User: The target is a type III effector: MGLTQEEYLEELRSGARMRFEDLIELIDDDYDYTPASFTNGETENSVDENQGSAKLFCFAAIHQLTQLETLHCFGQYYQDVLSSPKSDSHANIRNFMTYGWEGLKFDSPVLSRK
The starting nanobody is: QVQLVESVGGLVQPGDSLRLSCAASGPSFDTLNLAWFRQVPGKEREFVSHITTDGSTNYADSVEGRFTISRDSAKRTVYLQMNTLAPEDTAAYYCAAQPGIFRGSGPPSDYYSWGQGTLVTVSS

In silico complex, binder last:
Amino acid sequence: MGLTQEEYLEELRSGARMRFEDLIELIDDDYDYTPASFTNGETENSVDENQGSAKLFCFAAIHQLTQLETLHCFGQYYQDVLSSPKSDSHANIRNFMTYGWEGLKFDSPVLSRK
Amino acid sequence: QVQLVESVGGLVQPGDSLRLSCAASGPSFDTLNLAWFRQVPGKEREFVSHITTDGSTNYADSVEGRFTISRDSAKRTVYLQMNTLAPEDTAAYYCAAQPGIFRGSGPPSDYYSWGQGTLVTVSS
């Protein structure tokens, strides 16, 4: 059994290093997932694209995480972005760093409470 | 987590008006879409009205023209003005919140904070 939602959020807010996969496992345990398209800054994501990011952003919005807390939820992928500032990889992370919550819109919720 | 508390409802006569309010405490009010739902015992919660972060509104067909949703950022409160009440409006009324990043109102499962509910009774 993985971390509970409260345990995950407690570790995140303490500044612990998070793993993307731990969050996805938690989300999949606690929520029903429905693919949705979304806009993130200058990127457009179809229902077939970047749905791990979709889950993460939806979870972070539900829990009203800050921009920085949300970036930490990406775990190792956020660290990759920080170490490659001139790369165009991980477009959703890079756009969220630039545009924050104001640049993010979903056509429908990706997560629903079980 | 935002906490939502509805005002006291009431017992009214057909044709009367009643205004419900719902106060939000906790994290930012301005980043939330807000909604009213209602429920008659034995039935599913029914959508009533929805207001986005930028003030766009949406209403169920059964209440459009009679009910008005509004929000006050300074008071961190959402309101439901209910005019021309009829016996079929009798229900427990709930305010609810969802993240403002969602464009649509959606079913109850799309809302992650709920008030305790308040009873509105329209006598016959």
Where do they meet?

Advisor: All structures and binding outcomes here are computed predictions, not measurements. Numbering is sequential along each chain. The binder's CDR3 loop lies against target helix residues Cys58, Ala61, Ile62 and Trp101 and the stretch from Leu104 to Arg113, while CDR1 reaches target Gln64.

User: Is P27K+T31L+Y112W predicted to bind more tightly or more loosely than the start?

Advisor: More loosely. Binder Tyr112 packs against target Ile62 and Arg113 and hydrogen-bonds to the Leu111 backbone; tryptophan only grazes Ile62 and Gln64. Binder Lys27 trades contact with target Gln64 for possible repulsion from Arg13. Either change could outweigh binder Leu31's new contact with target Trp101.

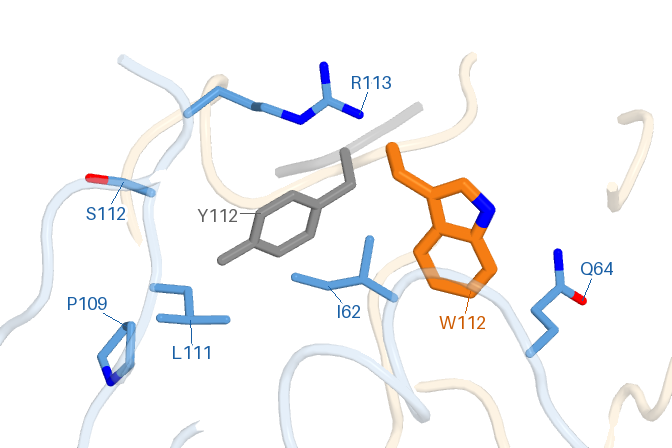
Y112W near target Ile62 and Leu111, with the old side chain gray, the new orange and target residues blue. Dashes in these pictures mark polar contacts in a single prediction; the text goes by what most predictions agree on, which may be fewer bonds.

User: Is G100R+I101V+F102I expected to bind worse?

Advisor: Yes, far worse, and the model cannot place it reliably. Binder Ile101 normally nestles among target Ala61, Trp101, Leu104 and Phe106, and binder Phe102 against target Cys58, Phe106 and Pro109. Smaller side chains may underfill this hydrophobic surface, though the arginine could also contribute.

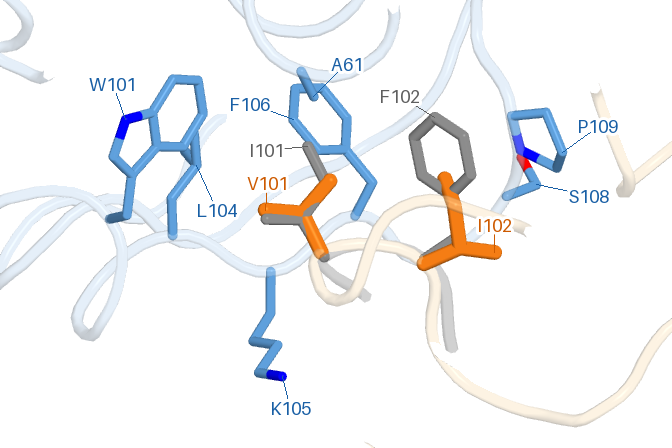
I101V and F102I near target Trp101 and Phe106.

User: With Q98R+S105A+Y112D, do we lose predicted affinity?

Advisor: Yes, it falls, and the pose becomes uncertain. Of the three original binder residues, only Tyr112 touches the target steadily, so replacing its ring with a charge beside target Ile62 is the likeliest cause.

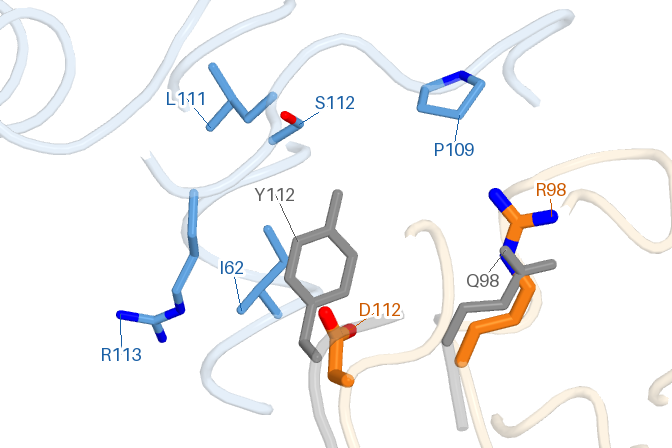
Y112D and Q98R, with target Ile62 and Arg113.

User: Does P99W show enhanced affinity in the predictions?

Advisor: No, greatly diminished, with no dependable pose. Binder Pro99 rests against target Ala61 and Ile62. Tryptophan may be too bulky there, or the loop may need proline's rigidity.

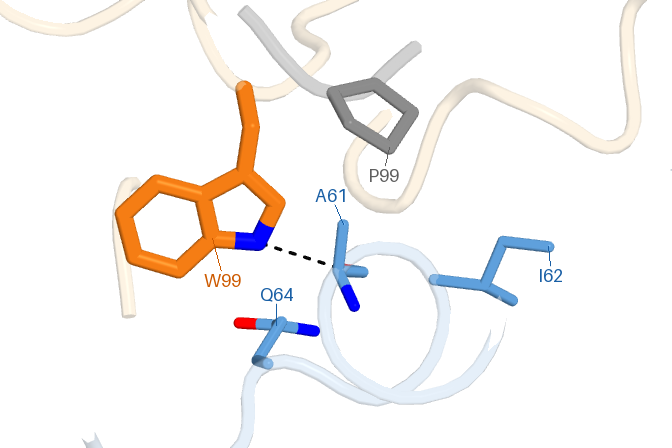
P99W near target Ala61 and Ile62.

User: Is modelled binding tighter or looser with F102L?

Advisor: Looser. Leucine keeps contact with target Pro109 but no longer reaches Cys58 or Phe106, suggesting that the aromatic ring fills this space better. Binder Tyr112 also loses its hold on target Leu111 and Arg113.

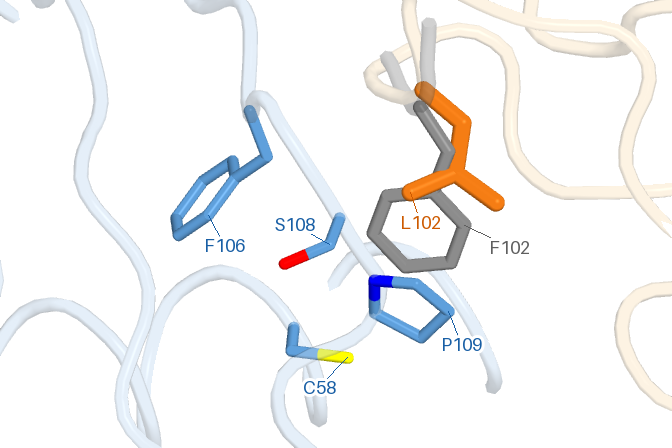
F102L near target Cys58, Phe106 and Pro109.

User: Is S28N+L32I+R103K predicted to bind worse?

Advisor: Yes, worse. Originally, binder Ser28 hydrogen-bonds to target Gln64, which binder Leu32 brushes, and binder Arg103 forms a salt bridge with target Asp107. The mutations are conservative, and without a trustworthy pose the cause is unclear.

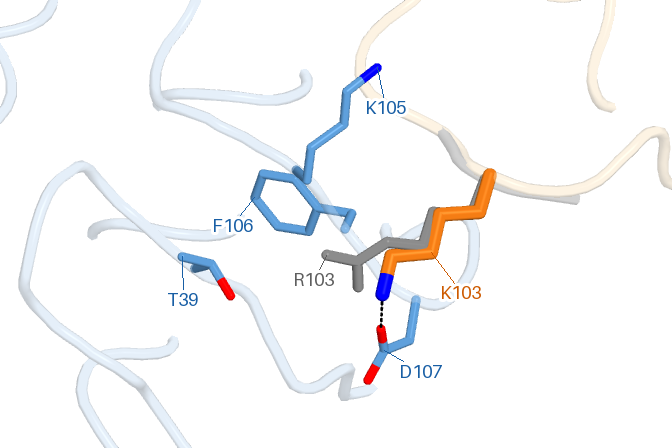
R103K near target Phe106 and Asp107.

User: If we make F102L+S109D+D110Y, do we lose computed affinity?

Advisor: No, it is about level, so the start remains the best design so far. Binder Leu102 again misses target Cys58 and Phe106. Binder Asp109 makes no lasting contact, while Tyr110 leans on target Pro109. Since F102L alone is unfavorable, the other mutations apparently compensate.

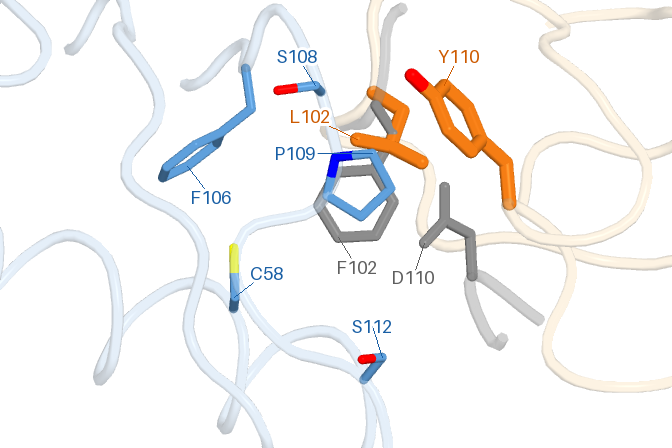
F102L and D110Y near target Phe106 and Pro109.

User: Does D110I enhance predicted affinity?

Advisor: Yes, and it is carried forward. Binder Asp110 touches target Pro109 and hydrogen-bonds to Ser112; isoleucine gives up that bond and packs against both. A nonpolar side chain probably suits the proline ring better than a charge that must shed water.

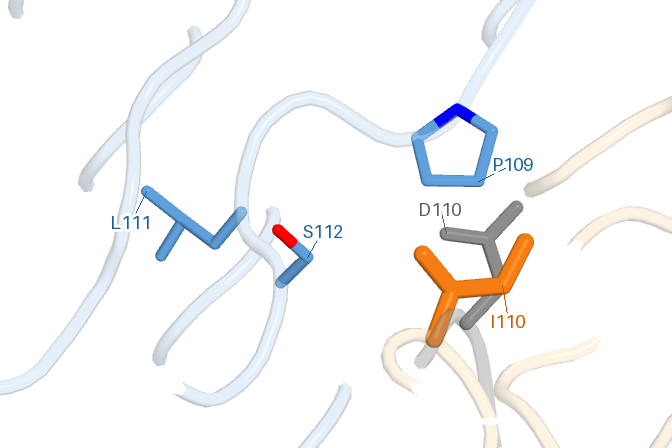
D110I near target Pro109 and Ser112.

User: Is R103V expected to bind more tightly or more loosely than the best design so far?

Advisor: Neither; it does about as well and is not kept. Binder Arg103 has a salt bridge to target Asp107, contact with Lys105 and a backbone hydrogen bond with Phe106. Valine simply rests against Asp107, so the salt bridge appears dispensable.

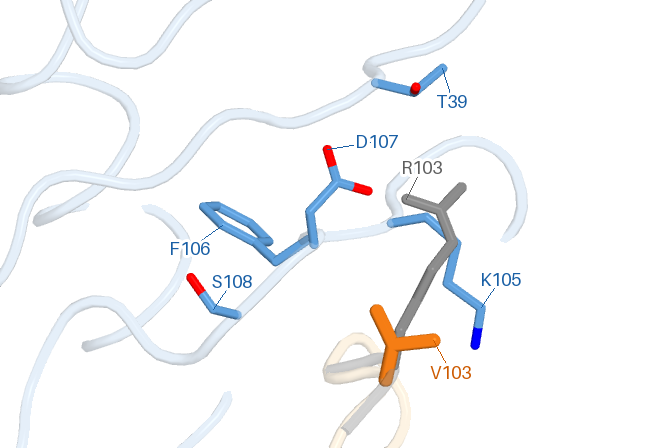
R103V near target Lys105 and Asp107.

User: Does the model have R103P+Y111F+Y112N binding worse?

Advisor: Yes, worse. Binder Pro103, which has no amide hydrogen, loses the backbone bond with target Phe106. Binder Asn112 keeps target Ile62 but loses Leu111 and Arg113, and binder Phe111 makes no stable contact. Since valine at 103 loses the same backbone bond harmlessly, suspicion leans toward Y112N or proline's stiffness.

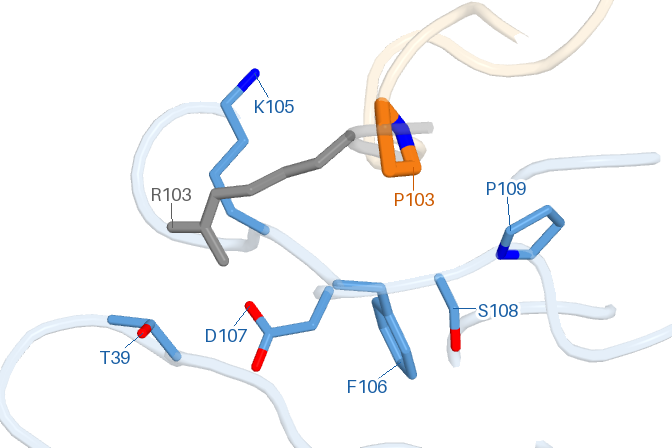
R103P near target Phe106, Asp107 and Ser108.

User: With G100Y+S109H+I110W, do we lose predicted affinity?

Advisor: No, we gain it, and all three are kept. Binder Trp110 covers target Ser108 and Pro109. Binder His109 takes over the packing against target Ser112, dropping serine's backbone bond with Arg113. Binder Tyr100 only skims the target, without glycine's bond to target Lys105. Broader packing may explain the gain, but this trial isolates no single mutation.

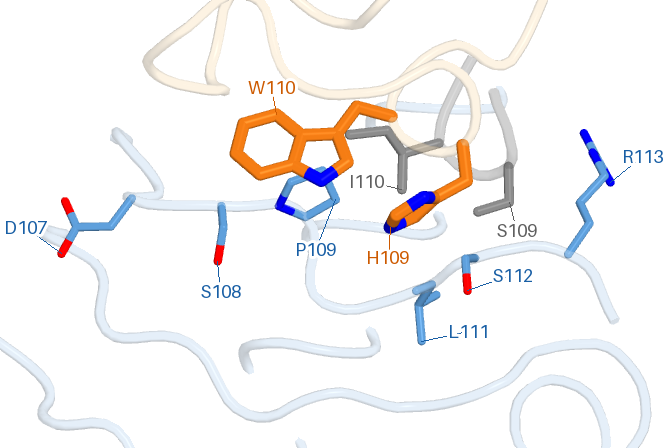
I110W and S109H near target Ser108, Pro109 and Ser112.

User: Does Y100K+I101S+W110M show enhanced computed affinity?

Advisor: No, sharply diminished. Binder Ser101 still holds target Phe106 but abandons Ala61, Trp101 and Leu104, and binder Met110 loses target Ser108. The lost hydrophobic packing plausibly outweighs a new salt bridge from binder Lys100 to target Glu102.

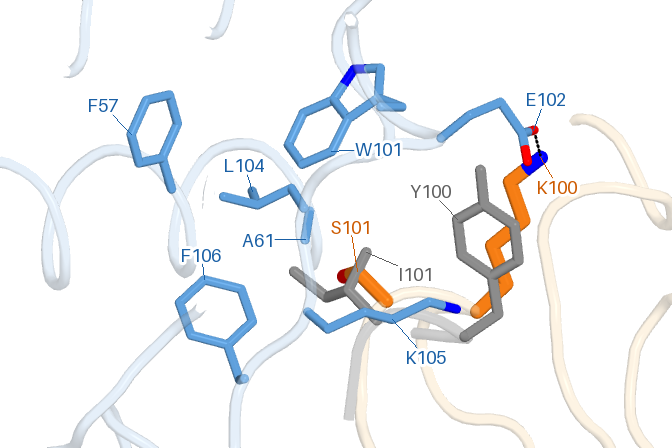
I101S and Y100K near target Trp101, Glu102 and Phe106.

User: Does L32T tighten or loosen modelled binding?

Advisor: It loosens it greatly. Both side chains hardly reach target Gln64, so the contacts do not explain this. Binder Leu32 might support the shape of the binding loops.

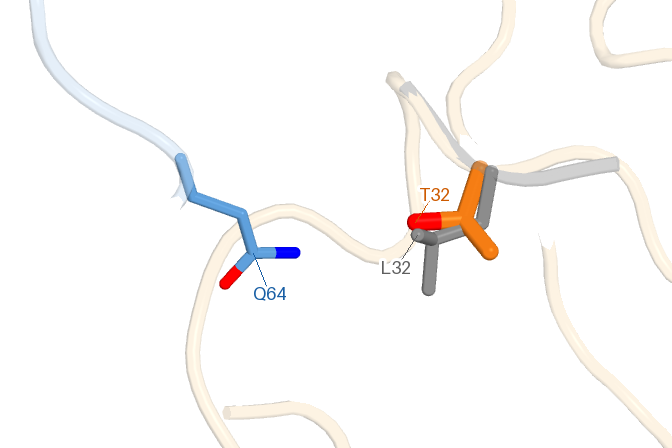
L32T near target Gln64.

User: Is F102W expected to bind worse?

Advisor: Yes, worse. Tryptophan meets target Cys58, Phe106 and Pro109, as phenylalanine does, but binder Pro99 loses target Ile62. The larger ring may displace the loop. With leucine also unfavorable, this position seems sensitive to size and shape.

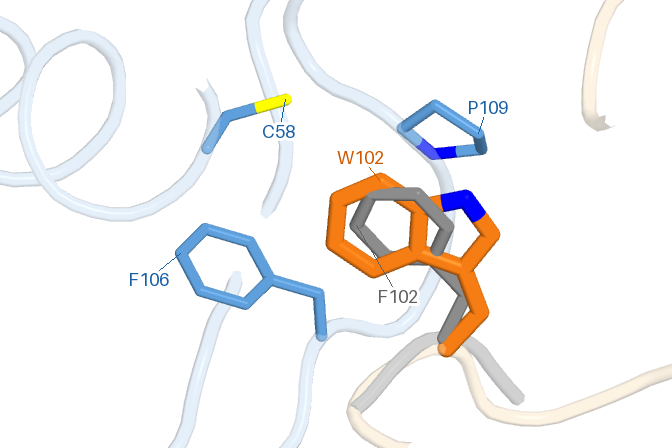
F102W near target Cys58, Phe106 and Pro109.

User: If we make P27F+Y100R+W110F, do we lose predicted affinity?

Advisor: Yes, it falls. Binder Phe27 still touches target Gln64, but binder Ser28 and Thr31 lose their hydrogen bonds to it. Binder Phe110 misses target Ser108, and binder Pro99 loses target Ile62. These losses may together exceed the backbone bond that binder Arg100 gains with target Lys105.

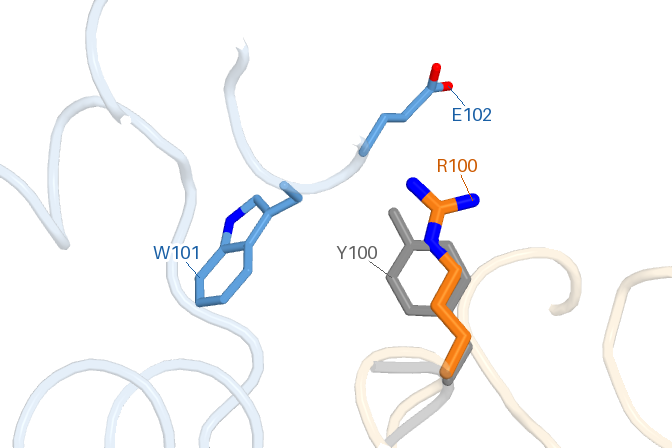
Y100R near target Trp101 and Glu102.

User: Does T52S+G104A+S105Y show enhanced modelled affinity over the best design so far?

Advisor: Yes, enhanced, and all three are kept. Where glycine has no steady contact, binder Ala104 forms a backbone hydrogen bond with target Asp107 and packs against Ser108. Binder positions 52 and 105 engage the target consistently neither before nor after, so G104A is the likeliest contributor, though it is not tested alone.

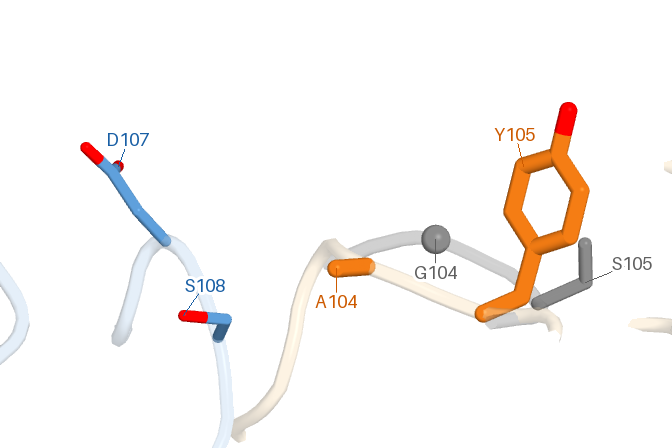
G104A and S105Y near target Asp107 and Ser108.

User: Which design is best overall?

Advisor: The one carrying T52S+G100Y+G104A+S105Y+S109H+D110W, with a confidently modelled interface and far better predicted binding than the start: QVQLVESVGGLVQPGDSLRLSCAASGPSFDTLNLAWFRQVPGKEREFVSHISTDGSTNYADSVEGRFTISRDSAKRTVYLQMNTLAPEDTAAYYCAAQPYIFRAYGPPHWYYSWGQGTLVTVSS

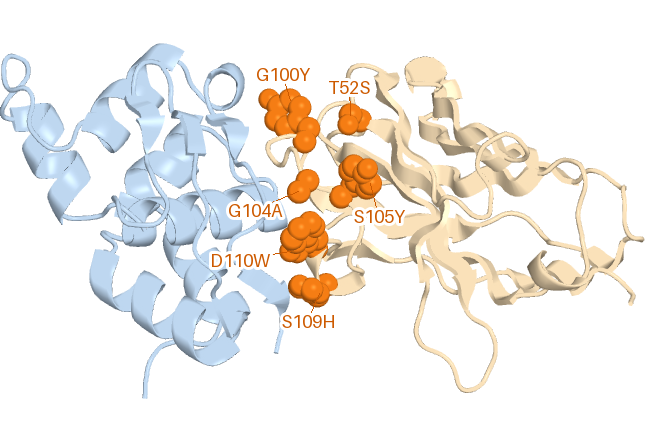
The final complex, with the target pale blue, the binder pale orange and the mutated side chains as orange spheres.

User: What does this target want from a binder?

Advisor: The predictions favor a closely fitted hydrophobic CDR3: compact Pro99 against target Ala61 and Ile62, branched Ile101 against target Trp101, Leu104 and Phe106, and the Phe102 ring against target Cys58, Phe106 and Pro109. They also favor a sizeable hydrophobic side chain at binder 110 over target Pro109, and binder Tyr112 bonding to the target's Leu111 backbone. Around this core, binder 103 and 104 pair backbones with target Phe106 and Asp107, and CDR1 hydrogen-bonds to target Gln64.

Packing appears to matter more than salt bridges. On the binder, the predictions argue against tryptophan at 99, resizing Phe102 and threonine at 32, and, less certainly because other mutations come with them, against shrinking Ile101 or replacing Tyr112.